Nanobody substitutions against an actinomycete polyketide cyclase/dehydrase

The target is an actinomycete protein, or one domain of it, from the polyketide cyclase/dehydrase and lipid transport family.

Target sequence: MTDDVRDLRVHVARPVAEVHAFASAPANLPRWAPGLGRAVRRDGDDWFVEQPDGWARVRFTAPDEVGVLDHDVLTASGDTVHVGLRAVPADGGCDVLFTLRRPPGASDEELERDAALVAADLERLRQVVESEDPSGA

Its site includes helix residues such as Glu109, Glu110, Arg113, Asp114, Leu117 and Asp121, strand residues such as Val81, Val83 and Phe98, and loops around Leu36, Pro52 and Pro103.

Starting nanobody: QVQLAETGGGLVQPGGARTLSCAASESNLKFFTLGWYRQAPGKPRELVAEISYDGRTTYGDSLKGRFTISRDNAANTVNLQMNNLAPEDTALYYCNAKRRYYGLLLDYWGQGTQVTVSS

Folding the sequences together gives this model.
């Protein structure tokens, strides 16, 4: 039996502030989390990602709080998920921590497959951030 | 985005057989639960067959034995073998791929391929 919560992590060899600046920008989501949506659209102060059922709203809950990358996804069908995501200082950079919660009715197999996708996205985040020019001020 | 393309539809004589195939262009289907659905004119879309990541299958009522779903992860396809077709099998057949992503259940659909069984 798998626990109802999975903590997944990746170490990024960049300061928390750099990881936060990249990952808290909704325009960057397709670059590291392409499964959430292949395209991003802005409408006023709101950000949307293109999902199969239509545009989903993405809202970071505390984007000014460095290291807090939590966000909500509200789908076109009205489903809502909270993504628990943190970047914390660690030797040589930071650790990015994703809290994956089992949705109601999901099997152990479904949770394991989702966790594998999360791990792949975290690795993609690491690769993109570590390859970026640190010129962002 | 997962894009799914069905092939293999067309006109079939009663009692005939046909294989539908579905391929993806931008995603590895091994991460998905795959399925075939159909919709006849004036009827709701119904499950024909579903195959999980590990190969477990589920069939719509009365279709097991005549219809067989299979997946070929190396070819990145899902197939539906249909045998002993009858006019009531006439429908638009859709490929479906679904997976959990960050807890959300995401469903992807093809455009559909028409199977018409002459009466």
């Amino acid at each position: 039996m798998t626990d109802d919560v999975r903590d997944l992590r990746v170490h990024v060899a960049r300061p928390v502030a750099e990881v936060h600046a990249f990952a808290s920008a909704p325009a960057n989501l397709p670059r590291w989390a392409p499964g959430l949506g292949r395209a991003v659209r802005r409408d006023g102060d709101d950000w949307f990602v293109e999902q199969p059922d239509g545009w989903a709203r993405v809202r970071f809950t505390a984007p000014d709080e460095v290291g807090v990358l939590d966000h909500d996804v509200l789908t076109a069908s009205g489903d809502t998920v909270h993504v628990g995501l943190r970047a914390v200082p660690a030797d040589g950079g930071c650790d990015v921590l994703f809290t994956l919660r089992r949705p109601p009715g999901a099997s152990d197999e479904e949770l394991e497959r989702d966790a594998a996708l999360v791990a792949a996205d975290l690795e993609r985040l690491r690769q993109v951030v570590e390859s970026e020019d640190p010129s962002g001020a | 985005q997962v894009q799914l393309a069905e092939t293999g539809g067309g006109l079939v004589q009663p009692g005939g057989a046909r294989t539908l195939s579905c391929a993806a262009s931008e995603s590895n289907l091994k991460f998905f639960t795959l399925g075939w659905y159909r919709q006849a004119p004036g009827k709701p879309r119904e499950l024909v067959a579903e195959i999980s990541y590990d190969g477990r299958t589920t069939y719509g009522d009365s279709l097991k034995g005549r219809f067989t779903i299979s997946r070929d992860n190396a070819a990145n396809t899902v197939n539906l073998q249909m045998n002993n077709l009858a006019p009531e099998d006439t429908a638009l057949y859709y490929c479906n791929a679904k997976r959990r992503y960050y807890g959300l259940l995401l469903d992807y659909w093809g455009q559909g391929t028409q199977v018409t069984v002459s009466s």

All structures and binding changes here are computed, with none measured in a laboratory. Numbering is sequential along each chain, without an antibody numbering scheme. Each candidate is made from, and compared with, the best design so far. Substituted residues belong to the nanobody, and their contact partners to the target.

1. What follows from D54E and Y101D? Asp54 in CDR2 lies near the like-charged Glu109. Tyr101 in CDR3 contacts Leu36 and Leu117 and hydrogen-bonds to Asp121 and the Gly35 backbone. Result: The candidate is predicted to bind far worse, with no reliable placement. An acid replacing the ring may repel the target's Asp121.

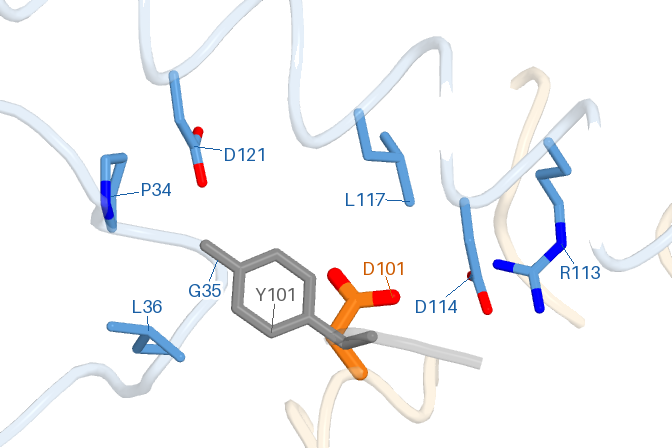
Y101D near target Gly35, Leu117 and Asp121, with the old side chain gray, the new one orange and target residues blue. In every panel, a dashed line is a polar contact in that particular model; the discussion ignores those that don't recur across predictions.

2. How do Y53S and Y101R fare? Tyr53 rests against Glu109 and Arg113, while Tyr101 links Gly35 and Asp121. Result: The modelled interaction gets much weaker, and the pose is uncertain. Removing both rings may sacrifice too much contact.

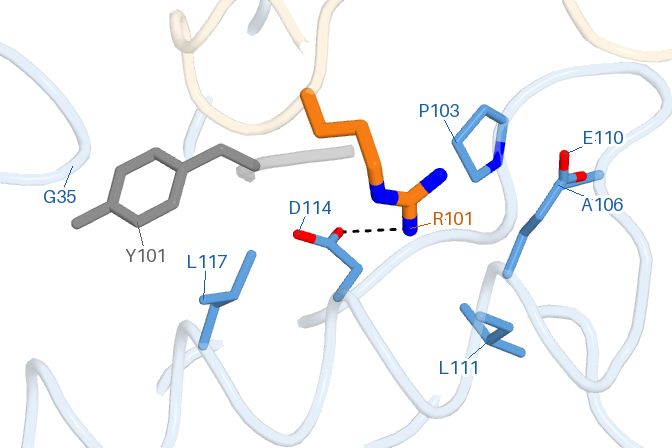
Y101R with target Gly35, Glu110, Asp114 and Leu117.

3. What if Y101R comes with F31I instead? Besides replacing Tyr101, this changes CDR1's Phe31, which grazes Arg113. Result: Binding is predicted to be far weaker, again without a dependable pose. The shared Y101R may suit this design poorly, although it is never tested alone.

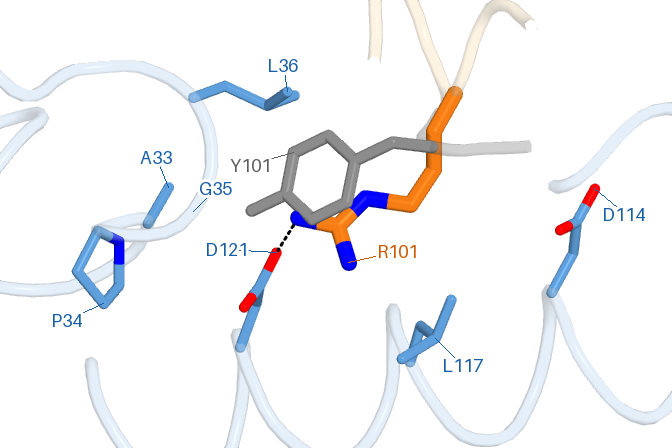
Y101R with target Gly35, Leu36, Leu117 and Asp121.

4. What do R56Q and L104F do? Arg56 forms a salt bridge with Glu109, and Leu104 lies against Thr75 and Val81. Result: This candidate is much less likely to bind, by the model, and has no settled position. Glutamine gives up the charge pairing, and phenylalanine may crowd the target's strands.

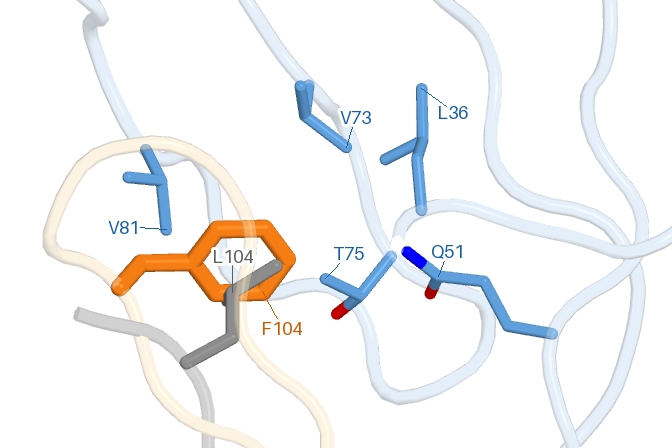
L104F with target Val73, Thr75 and Val81.

5. What about F31D and Y102W? Phe31 brushes Arg113. Tyr102 contacts Val83, Phe98 and Val118, and hydrogen-bonds to Asp121 and, through its backbone, Asp114. Result: The pair is predicted to bind better and is carried forward. Trp102 retains those hydrogen bonds and trades Val118 for Trp32, Ala33 and Leu36, suggesting that the larger ring fills a hydrophobic pocket more fully. Asp31 meets Leu117 and makes a backbone hydrogen bond to Arg113. Either substitution could be responsible.

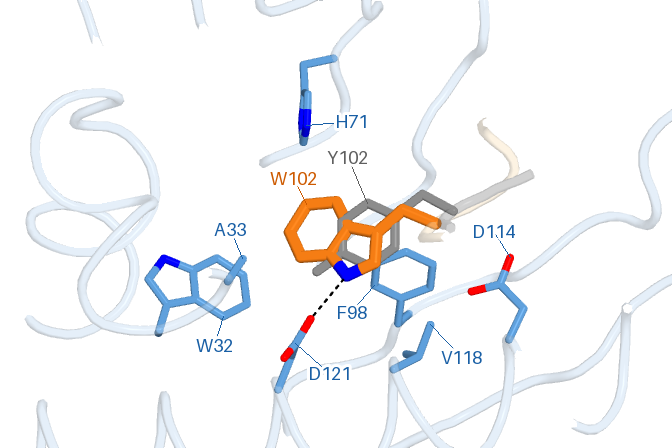
Y102W with target Trp32, Ala33, Phe98 and Asp121.

6. How does the design respond to R100W and Y101R? Arg100 contacts Pro103 and Asp114 and forms a salt bridge with Glu110; Tyr101 hydrogen-bonds to Gly35 and Asp121. Result: The modelled interaction gets stronger, so both substitutions stay. Trp100 adds contact with Ala106 and hydrogen-bonds to Glu110. Arg101 forms a salt bridge with Asp121 and hydrogen-bonds to the Pro34 backbone. Given candidates 2 and 3, this arginine probably depends on its neighbours, perhaps the tryptophans now flanking it.

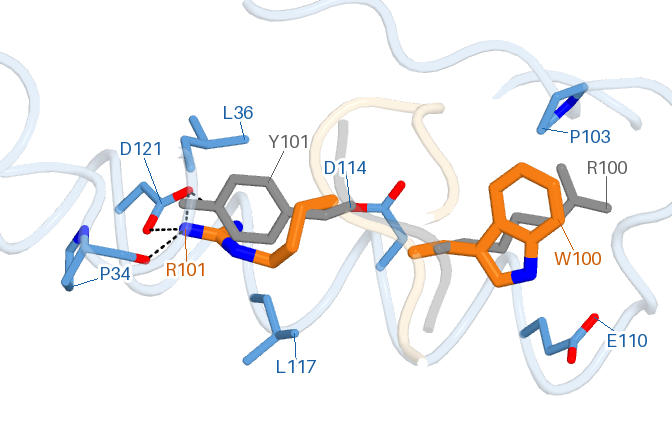
R100W and Y101R with target Pro34, Pro103, Glu110 and Asp121.

7. What is the effect of F32L and S52R? Neither Phe32 nor Ser52 touches the target consistently. Result: They are expected to reduce affinity. The replacements make no lasting contact either, so the effect seems indirect. The binder's Tyr53 gains contacts, but its Arg56 loses the Glu109 salt bridge and its Leu106 leaves Pro52.

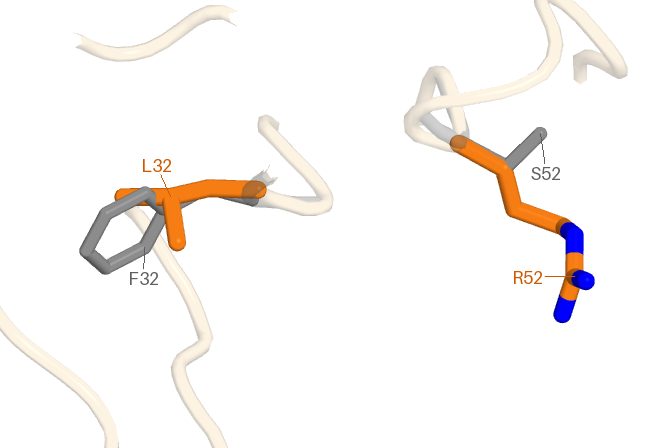
S52R and F32L, with the old binder laid onto the new pose and no target residue near enough to draw.

8. How do R99S and W102H compare? Arg99 skims Pro34, Gly35 and Leu117, while Trp102 fills the pocket around Trp32 and Phe98. Result: The candidate is predicted to bind more weakly. His102 preserves the hydrogen bonds and gains Val118 but loses Leu29, Ala33 and Val83, so it probably underfills the pocket. Ser99 only grazes Leu117, and the binder's Arg101 loses its bond to Pro34.

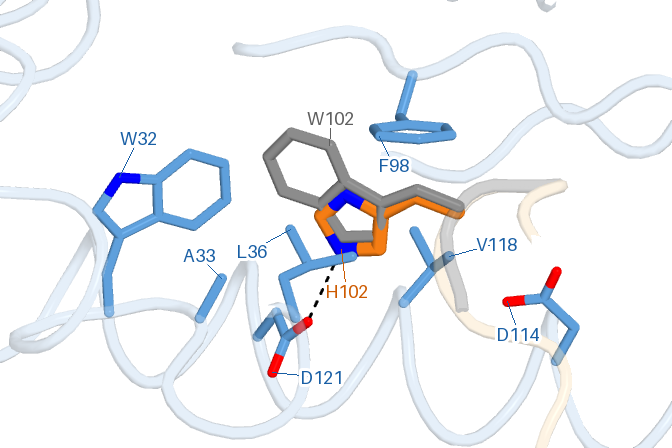
W102H with target Trp32, Leu36, Phe98 and Asp121.

9. What happens with D31R and R101K? Asp31 touches Leu117, and Arg101 links Pro34 to Asp121. Result: Predicted binding is far worse, with no trustworthy pose. Arg31 may repel the target's Arg113, and lysine may not reproduce arginine's branched hydrogen bonding.

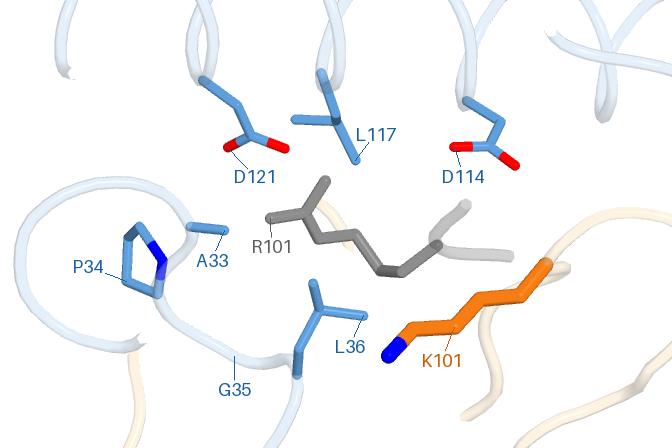
R101K, with the variant laid onto the earlier design's pose, near target Pro34, Leu117 and Asp121.

10. What comes of D31Y and Y108W? Asp31 lies against Leu117, and Tyr108 against Pro52. Result: The modelled interaction weakens greatly. Trp108 still meets Pro52, whereas Tyr31 has no consistent partner, which tentatively points to position 31.

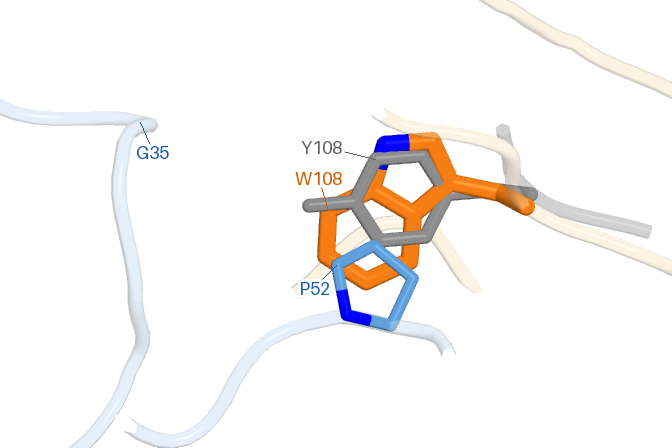
Y108W with target Gly35 and Pro52.

11. And D31F with F32Y? Asp31 contacts Leu117, while Phe32 has no regular partner. Result: Binding is much less likely, by the model, and the placement is unreliable. Phe31 restores the starting residue, so this hints that aspartate contributed in candidate 5, though Tyr32 could also be responsible.

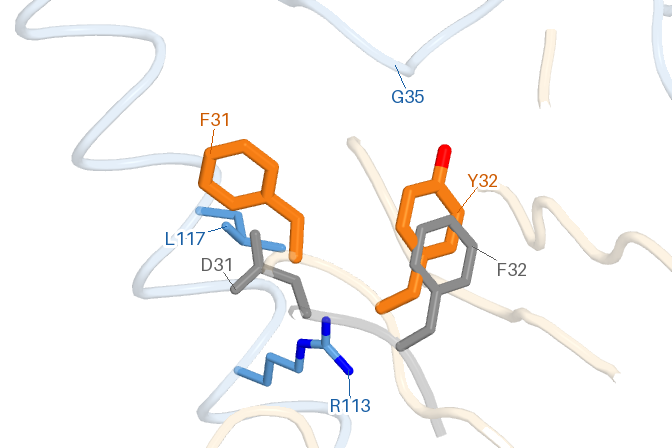
D31F and F32Y with target Gly35, Arg113 and Leu117.

12. What do R99N and L106T change? Arg99 lightly touches Pro34, Gly35 and Leu117, and Leu106 rests on Pro52. Result: They are expected to reduce affinity sharply. Thr106 only skims Gln51 and Pro52, Asn99 grazes Arg113 and Leu117, and the binder's Arg101 leaves Leu36. Lost hydrophobic contact may outweigh a new salt bridge from the binder's Lys98 to Glu110.

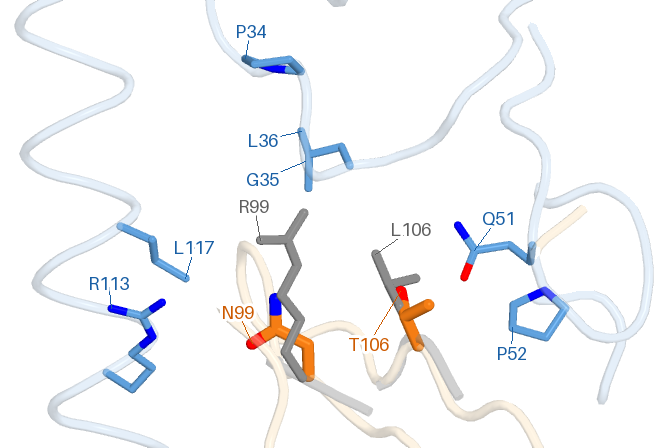
L106T and R99N with target Leu36, Gln51, Pro52 and Leu117.

13. How do W100M and D107L perform? Trp100 contacts Pro103, Ala106 and Asp114 and hydrogen-bonds to Glu110; Asp107 brushes Pro52. Result: The candidate is predicted to bind far more weakly. Met100 reaches Leu100 and Leu111 but drops Ala106 and the hydrogen bond, and Leu107 finds no steady partner. The binder's Arg101 also releases Pro34. Hydrophobic contact alone may be insufficient at position 100.

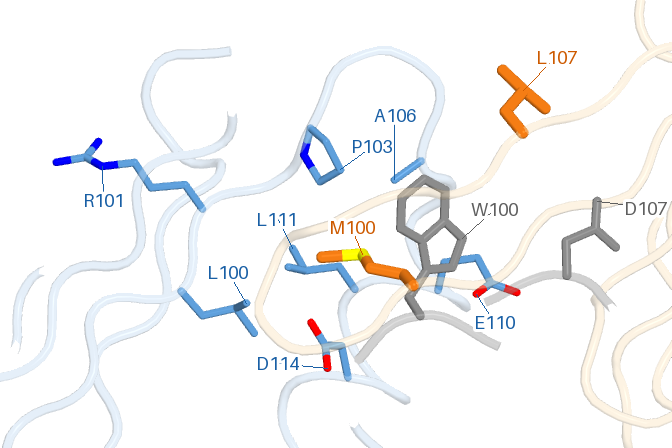
W100M and D107L with target Leu100, Pro103, Glu110 and Leu111.

14. What about L104S and Y108D? Leu104 touches Val73 and Val81, and Tyr108 covers Pro52. Result: The modelled interaction gets much weaker. Ser104 retains only Val81, Asp108 hardly reaches Pro52, and the binder's Arg101 loses its Pro34 bond. Small polar side chains probably cover these nonpolar surfaces poorly.

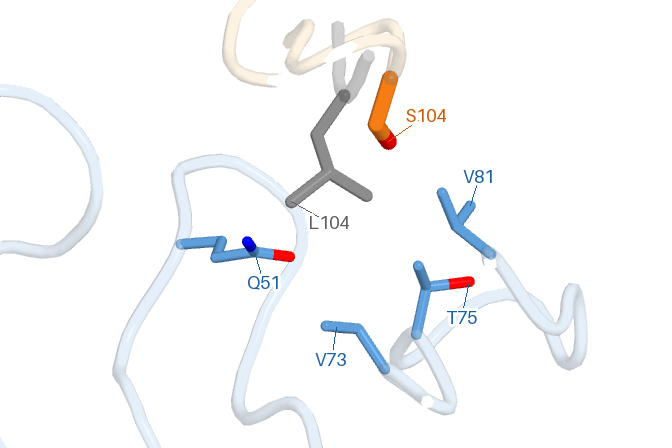
L104S with target Val73, Thr75 and Val81.

15. What follows from K30E and Y53L? Lys30 grazes Arg113, and Tyr53 leans against it. Result: The candidate is predicted to bind more tightly and becomes the best design so far. Glu30 makes a backbone hydrogen bond to Arg113, Leu53 contacts Glu109, Glu110 and Arg113, and the binder's Thr33 gains a hydrogen bond to Glu110. Reversing the charge near the target's arginine and shrinking residue 53 may together let the helix sit closer.

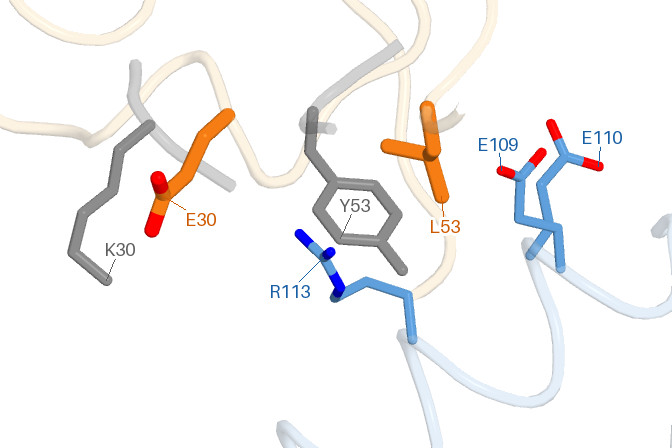
Y53L and K30E with target Glu109, Glu110 and Arg113.

16. What happens with W102F and G103Y? Trp102 occupies the hydrophobic pocket and hydrogen-bonds to Asp121, and both it and Gly103 bond to Asp114 through their backbones. Result: Binding is predicted to be far worse, and no convincing pose emerges. Phenylalanine's ring cannot donate a hydrogen bond, and tyrosine may not fit where glycine sat.

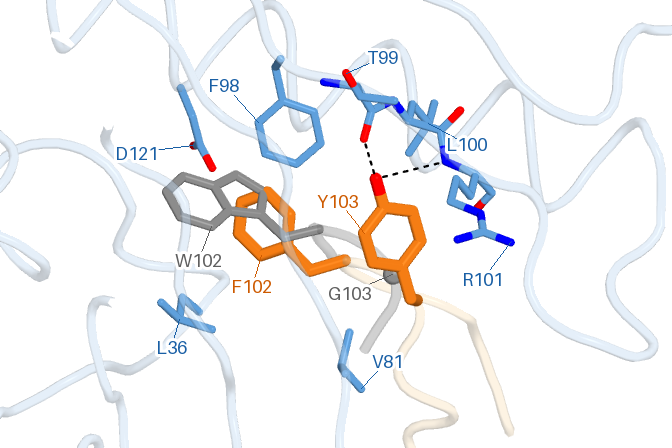
W102F and G103Y with target Leu36, Val81, Phe98 and Asp121.

17. How do L53H and R101M fare? Leu53 rests on Glu109, Glu110 and Arg113, while Arg101 links Pro34 and Asp121. Result: The candidate is far less likely to bind, by the model. The pose shifts, leaving His53 without steady contact and Met101 against Gln51. The binder's Asp31 also loses a salt bridge with Arg113. Removing both side chains' contacts may unseat the loops.

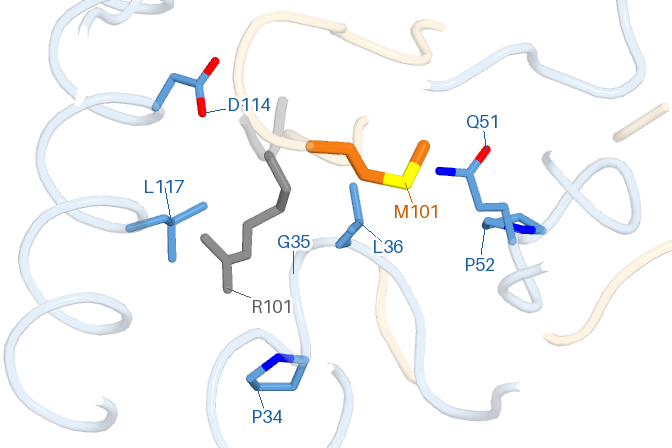
R101M with target Leu36, Gln51, Pro52 and Leu117.

18. What is the effect of D54Q and R101F? Asp54 makes a backbone hydrogen bond to Glu109 despite their like charges, and Arg101 pairs with Asp121. Result: The substitutions are expected to reduce affinity greatly. Gln54 keeps its bond without the repulsion, but Phe101 contacts only Ala33, Gly35 and Leu36. Losing the polar links to Asp121 and Pro34 is the likelier cause.

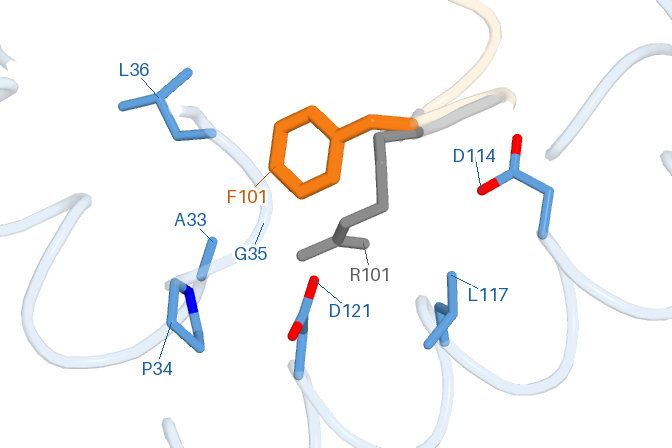
R101F with target Ala33, Gly35, Leu36 and Asp121.

The best design overall is candidate 15, carrying K30E, F31D, Y53L, R100W, Y101R and Y102W. It is predicted to bind far better than the starting nanobody, with a confidently modelled interface.

Final sequence: QVQLAETGGGLVQPGGARTLSCAASESNLEDFTLGWYRQAPGKPRELVAEISLDGRTTYGDSLKGRFTISRDNAANTVNLQMNNLAPEDTALYYCNAKRWRWGLLLDYWGQGTQVTVSS

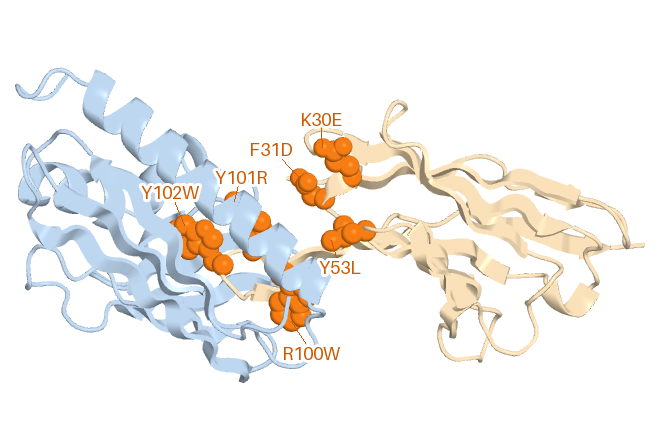
The whole final complex, with the target pale blue, the binder pale orange and side chains that differ from the start as orange spheres.

The predictions favor an interface carried by CDR3, although paired substitutions leave individual contributions uncertain. The binder's Trp102 fills the hydrophobic pocket while hydrogen-bonding to Asp121, and Trp100 combines a broad surface with a bond to Glu110. Between these tryptophans, Arg101 links Asp121 to the Pro34 backbone. Gly103 bonds to Asp114, while Leu104, Leu106 and Tyr108 cover the target's valines and Pro52. Outside CDR3, the predictions favor acidic residues at 30 and 31 near the target's Arg113, and leucine at 53 against the same helix.

They argue against smaller rings at binder position 102, side chains at 100 or 101 that cannot hydrogen-bond, an acid at 101, bulky or positive residues at 31, and small polar residues at 104, 106 and 108.